A tryptophan, set among charged residues on a helix, is the landmark of this site on the lipoate–protein ligase from Caldisphaera. Nearby strands contribute methionines and a phenylalanine. The binder is an 81-residue miniprotein. All structures and binding effects described here are computed estimates that only experiments could confirm.

Target sequence, possibly a single domain: MGICELKAKKGLIRVSSQQDKGKIKSISITGDFMVFPEDVIWEMEKGLIGIDVDEKNIREMVKKYLSNAKLMGSSIDDFVEVIICSLRGE

Starting binder: GSSLVREPVLYKKVDGELVKYVVDKDGLWAKEGDDLTRITEDEVIAYQVARDKETGEVRLREARVSKDMLKEYAEKVLAQQ

Co-folded model of the target and the binder:
């Protein structure tokens, strides 16, 4: 299980993840940010399961879920960075 | 009255119970029934709540946020209404 934290503009983002055979097995995203719709982070967590651990694929998936969301305290790039970081710690 | 699932409601936890934060042009408030108490702290703990549309599971996400972030959230979310 890999864990990374990133200090975004207005708060911390923490990601805990596991990979199995080069694919995301589990991922949990928490932190001091707010998002609307409220469920979008959890929908993204579900959508990332089974994705190849590859920066391009992860960035595309994060953009898919967050491009139309309202984010406060963080950015799409912040989430991509911390997710990749957590997977490297595997 | 309960809030709609899609309503952008933020909660404060008080003695294990969720009460609403209310944000308006005059400030940030905690609302219990008809009583509003002004929030004076620069940072607060807020909870976002969502329900999984397929399973019905309710999840809470805790965030330590500034009053400025709460005001920004309310402005961005209310602009969609």
């Amino acid at each position: 299980m890999g864990i990374c934290e990133l200090k975004a503009k207005k708060g911390l983002i923490r990601v805990s993840s596991q990979q199995d055979k080069g694919k995301i097995k589990s991922i949990s995203i928490t932190g001091d940010f707010m998002v609307f719709p409220e469920d979008v982070i959890w929908e993204m967590e579900k959508g990332l399961i089974g994705i190849d651990v590859d920066e391009k694929n992860i960035r595309e998936m994060v953009k898919k879920y967050l491009s139309n969301a309202k984010l406060m305290g963080s950015s799409i790039d912040d989430f991509v960075e911390v997710i990749i970081c957590s997977l490297r710690g595997e | 009255g309960s809030s709609l699932v899609r309503e952008p409601v933020l909660y404060k936890k008080v003695d294990g119970e969720l009460v609403k934060y209310v944000v308006d042009k005059d400030g940030l408030w905690a609302k219990e029934g008809d009583d509003l108490t002004r929030i004076t702290e620069d940072e607060v703990i807020a909870y976002q709540v969502a329900r999984d549309k397929e399973t019905g599971e309710v999840r809470l996400r805790e965030a330590r946020v500034s009053k400025d972030m709460l005001k920004e959230y309310a402005e961005k979310v209310l602009a969609q209404q």

In the starting model, the binder's fifth and sixth strands cover target residues from Gly31 to Lys46, including that tryptophan, Trp42. The binder's helix lies against the target's Met34, Phe36 and Met72. Each trial mutates the working design, the best binder so far, and is compared with it.

Trial 1 combines E7Y, at a loop glutamate that grazes target Glu38, with Y73F, at a helix tyrosine resting against target Met34 and Met72. The pair is predicted to bind more tightly and becomes the working design. Tyr7 makes no lasting contact, while the binder's Phe73 keeps both methionines and adds target Val35, Phe36 and Lys70. Losing the hydroxyl probably suits this greasy patch, though neither mutation is tested alone.

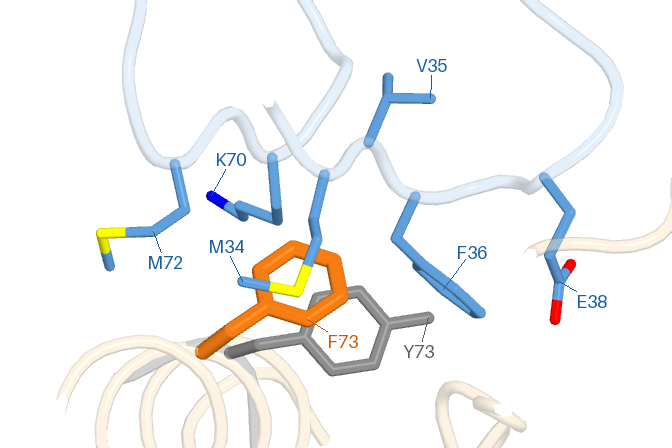
Y73F beside target Met34, Phe36 and Met72, with the old side chain gray, the new one orange and target residues blue. Here and below, any dashes link polar atoms that lie close in one sampled model; the text counts only contacts that most of the models share.

Trial 2 makes L10V in the first strand, where leucine touches target Met34, and R64Q in the sixth, where the backbone hydrogen-bonds to target Asp32. The result is a large predicted loss, and the binder can no longer be placed reliably. Valine may be too short to reach the methionine, or Arg64 may supply useful charge near the aspartate.

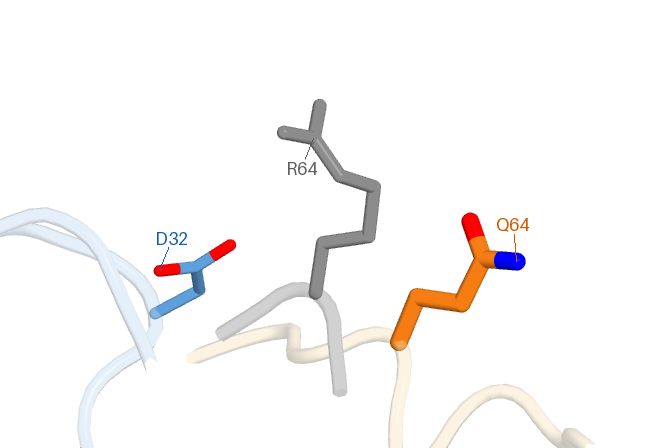
R64Q with target Asp32.

In trial 3, A63R replaces a sixth-strand alanine that sits against target Asp32. The calculation strongly disfavors it and finds no dependable binding mode. An arginine near an aspartate looks attractive on charge alone, but there may be too little room where this strand meets the target's loop.

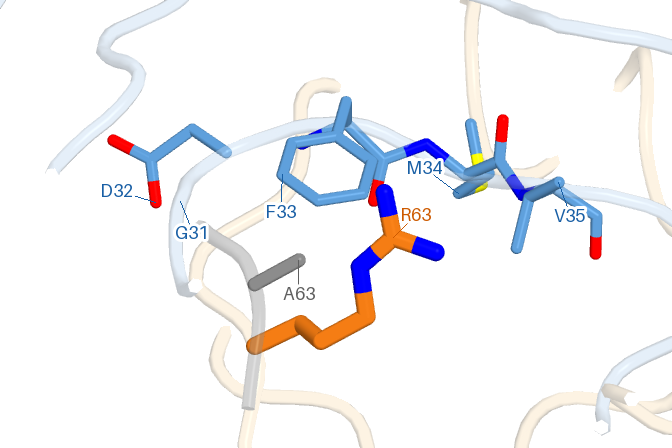
A63R laid onto the earlier pose, near target Gly31, Asp32 and Phe33.

Trial 4 brings together E57D, F73Q and Q80G. The binder's Glu57, on the sixth strand, touches target Trp42; on the helix, Phe73 covers the patch around target Met34 and Phe36, and Gln80 meets target Lys70. This variant is predicted to bind far more weakly, with its placement uncertain. Trading a ring for a polar amide on a hydrophobic surface is a plausible cause, although the shorter acid and the helix-weakening glycine could contribute.

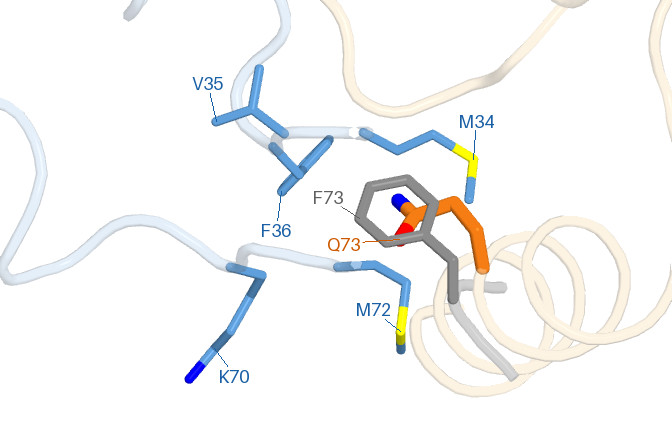
F73Q overlaid on the earlier pose, with target Met34, Phe36 and Met72.

Trial 5 pairs Q48L with R64N. The binder's fifth-strand Gln48 hydrogen-bonds to the backbone of target Val35, and Arg64 bonds through its own backbone to target Asp32. The variant underperforms badly in silico and yields no trustworthy complex. Leucine cannot replace the amide's hydrogen bond, which may leave a target backbone group unsatisfied. As in trial 2, the effect of losing Arg64 cannot be separated from that of the accompanying mutation.

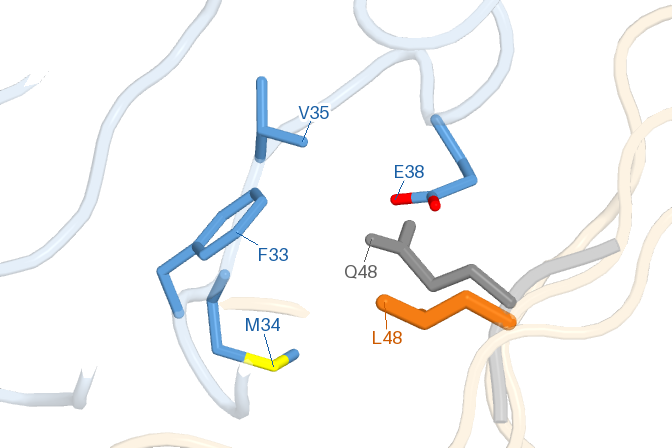
Q48L near target Met34, Val35 and Glu38.

Trial 6 introduces K53Y at a loop position with no stable contact, E62K at a strand position that skims target Gly31, and Q80R at the helix position beside target Lys70. Together they are predicted to be highly deleterious, leaving the binding mode unresolved. Arginine might repel that lysine, and the charge reversal at binder position 62 might also matter, but the sparse original contacts explain little.

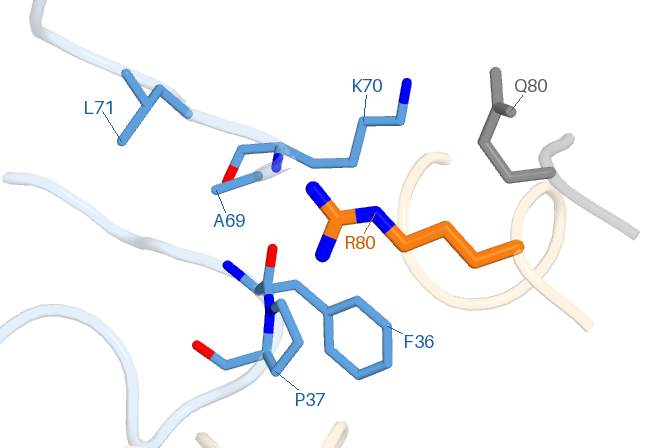
Q80R placed on the earlier pose, near target Phe36, Lys70 and Leu71.

Trial 7 tests R61M alone. This sixth-strand arginine hydrogen-bonds to the backbone of target Gly31 and Phe33 and also leans against Phe33. A large predicted loss follows, with no convincing docked arrangement. Methionine retains a long, flexible chain but cannot donate hydrogen bonds to backbone carbonyls, so the arginine's polar tip is probably what matters.

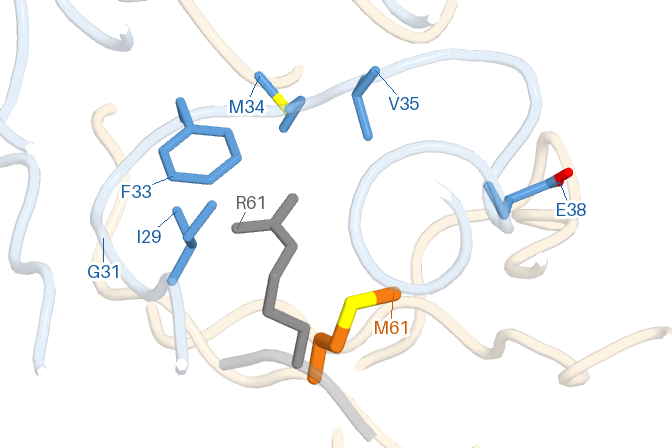
R61M superimposed on the earlier pose, with target Ile29, Gly31 and Phe33.

Trial 8 makes K76W on the helix, where lysine hydrogen-bonds to the backbone of target Leu71. The calculation favors it, and it joins the working design. The binder's Trp76 gives up that bond and lies against target Phe36, Lys70 and Met72, while a backbone hydrogen bond appears between binder Val9 and target Glu38. Burying a broad ring against this largely nonpolar surface seems to be worth more than the lysine's bond.

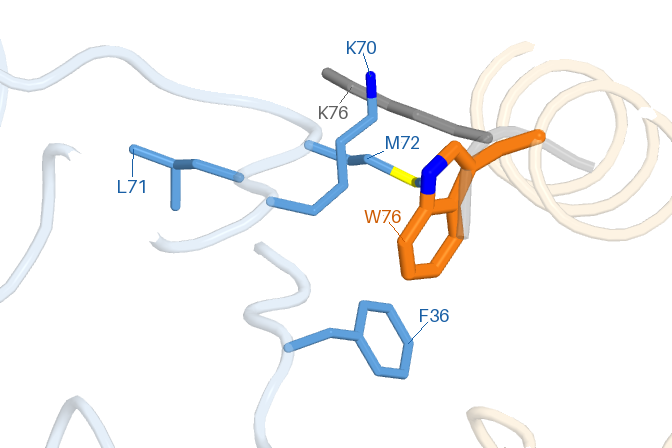
K76W with target Phe36, Lys70, Leu71 and Met72.

In trial 9, E72W replaces a helix glutamate in contact with target Met72. Predicted binding is much weaker, and the model settles on no reliable orientation. The helix evidently does not welcome tryptophan everywhere. The ring may crowd the interface, or the acid may be useful near target Lys10 and Lys70.

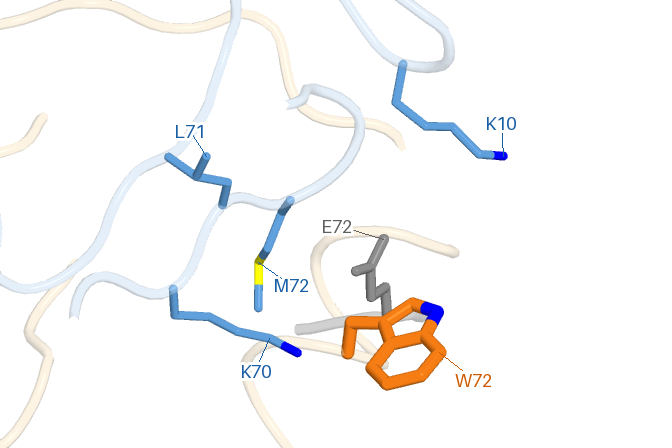
E72W among target Lys10, Lys70 and Met72.

Trial 10 revisits two positions with A63F, on the strand against target Asp32, and E72Q, on the helix against target Met72. The combination is predicted to be deleterious. The binder's Phe63 contacts target Met34 instead of Asp32, Gln72 only brushes target Lys10 and Met72, and the bond from Val9 to target Glu38 disappears. Either mutation could be responsible. Alongside trials 3 and 9, the result fits a preference for a small residue at binder position 63 and an acid at 72.

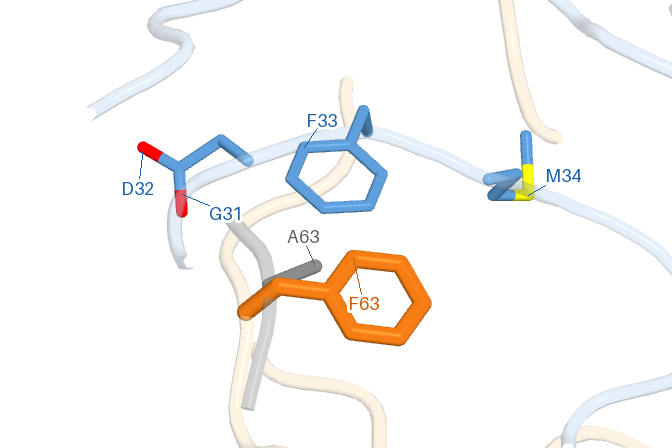
A63F beside target Asp32, Phe33 and Met34.

Trial 11 combines V9I, at the loop residue whose backbone bonds to target Glu38, with V58E and S66N, at sixth-strand positions lacking persistent contacts. It outperforms the working design in silico, and all three mutations are carried forward. The binder's Ile9 keeps the bond, Glu58 lightly meets target Trp42, and Asn66 grazes target Lys10. Elsewhere, binder Arg51 gains a backbone hydrogen bond to target Asp39, and binder Asp52 and Glu57 settle against the tryptophan. The benefit may come from a subtle reseating of the sheet, with no single mutation clearly responsible.

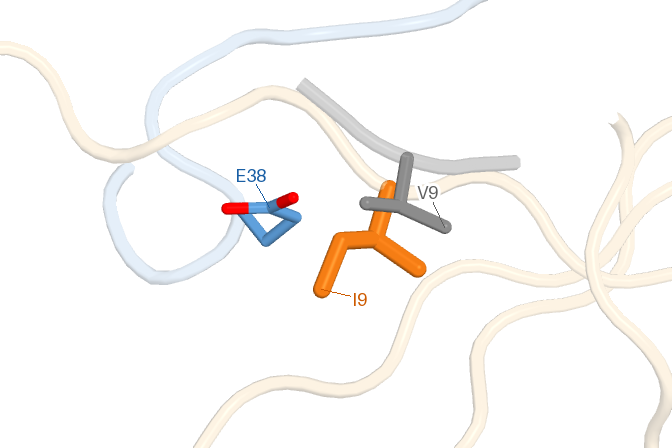
V9I with target Glu38.

Trial 12 makes Y7K in the loop, where the tyrosine has only a fleeting contact with target Glu38. It is predicted to be neutral and is not kept. Lysine is just as marginal a partner and forms no salt bridge. This apparent indifference suggests that the gain in trial 1 owes more to Y73F.

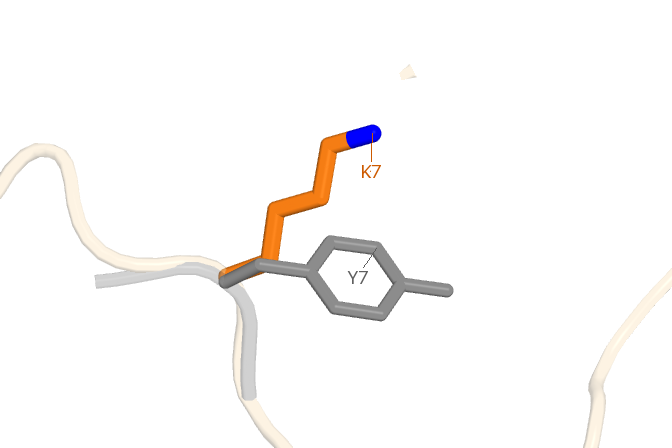
Y7K, with no target residue close enough to draw.

Trial 13 places A46L on the fifth strand, at an alanine with no regular target contact. Predicted binding is about the same, so the alanine stays. The binder's Leu46 reaches target Met34, but binder Val65 loses that methionine, and a salt bridge between binder Glu72 and target Lys70 drops out. Contacts seem to be redistributed without net benefit.

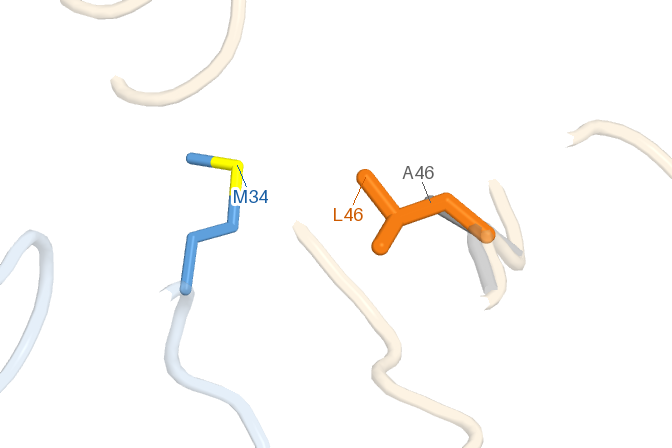
A46L with target Met34.

Trial 14 changes three strand residues that touch target Trp42, through A50K, D52E and R59Y. The binder's Asp52 also forms a salt bridge with target Lys46, and Arg59 forms one with target Glu45. The outcome is a predicted loss. Binder Lys50 and Tyr59 still contact the tryptophan, but both salt bridges are gone, Glu52 scarcely reaches target Lys46, and Lys50 puts a like charge near it. Poorer charge matching around the ring is the likely explanation, though the individual costs are unknown.

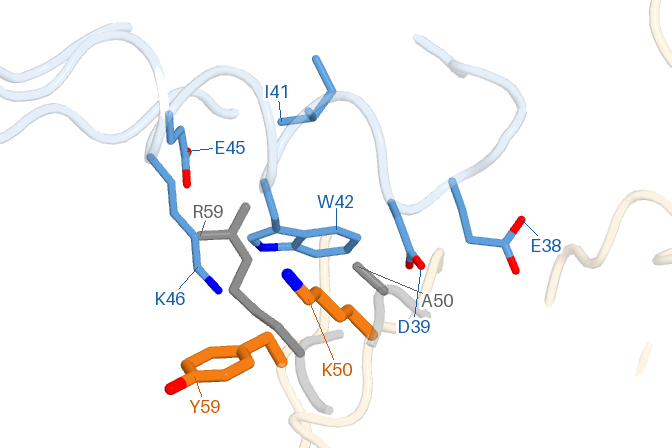
A50K and R59Y near target Asp39, Trp42, Glu45 and Lys46.

Trial 15 mutates just one of those residues with D52L, replacing the aspartate that touches target Trp42 and pairs with target Lys46. It is strongly disfavored by the calculation, and no credible complex emerges. Leucine might suit the ring but offers the lysine no counter-charge. Since the longer glutamate also missed the salt bridge, both charge and reach may matter here.

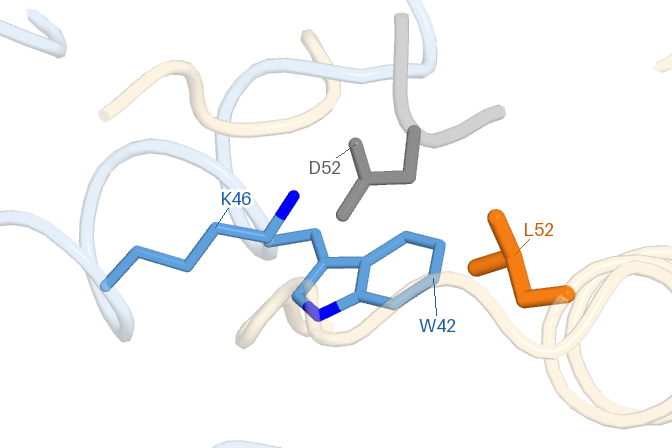
D52L laid onto the earlier pose, beside target Trp42 and Lys46.

Trial 16 tries A46L on the fifth strand with E54K in a loop, where neither original residue holds a contact. The calculation shows no real preference, and the working design stands. The binder's Leu46 again gains target Met34 as Val65 loses it, while Lys54 stays clear of the target. Charge at that loop position appears to matter little.

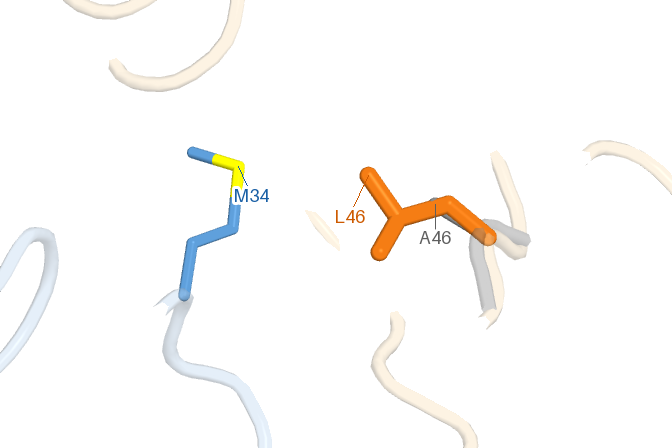
A46L next to target Met34.

Trial 17 couples R51K, at the fifth-strand residue whose backbone bonds to target Asp39, with E57P, at the sixth-strand glutamate against target Trp42. The variant is predicted to bind far more weakly. The binder's Lys51 preserves the backbone bond, but Pro57 leaves the tryptophan, and Ile9 loses its bond to target Glu38. Proline lacks a backbone hydrogen donor and can distort a strand, making it the likelier cause, although it is not tested separately.

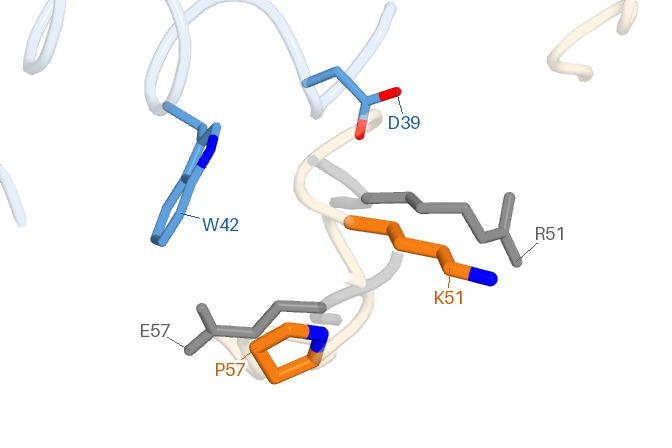
R51K and E57P with target Asp39 and Trp42.

Trial 18 makes R6E, at a loop arginine salt-bridged to target Glu38 and Asp39, together with W29Y and I45V, at strand positions without lasting contacts. The set is predicted to be neutral and is not adopted. None of the new residues engages the target consistently, and the bond from binder Ile9 to target Glu38 is lost. The contacts do not explain this tolerance, though exposed salt bridges on flexible loops often contribute little.

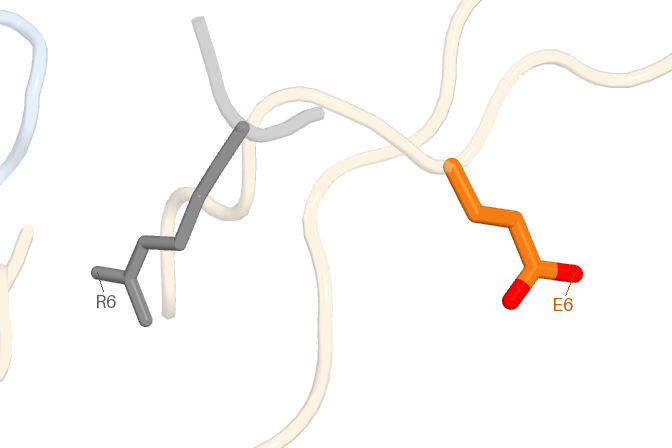
R6E, with the old binder laid onto the new pose and no target residue near enough to draw.

The best design overall comes from trial 11 and carries E7Y, V9I, V58E, S66N, Y73F and K76W. It is predicted to bind much more tightly than the starting binder, with a confidently modelled interface.

Final binder: GSSLVRYPILYKKVDGELVKYVVDKDGLWAKEGDDLTRITEDEVIAYQVARDKETGEERLREARVNKDMLKEFAEWVLAQQ

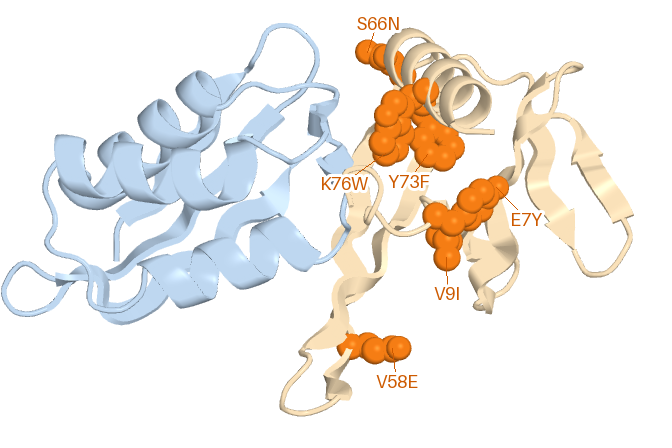
The final complex, with the target pale blue, the binder pale orange and side chains that differ from the start as orange spheres.

For this target, the predictions favor aromatic side chains at binder positions 73 and 76, covering the patch formed by target Phe36 and Met72. Around the target's Trp42 they favor matched charges: a short acid at binder position 52 for target Lys46 and, less certainly, arginine at 59 for target Glu45. The target's backbone from Gly31 to Val35 appears to need hydrogen-bonding partners, above all binder Arg61 and probably Gln48. Binder Ala63 is best left small and Glu72 acidic, while Leu10, Glu57, Arg64 and Gln80 are prudent to keep, on evidence from combined mutations only. Binder positions 6, 7, 46 and 54 look tolerant. The calculations argue against nonpolar replacements for the polar anchors, bulk beside target Asp32, positive charge near target Lys46, and proline in the strand that meets target Trp42.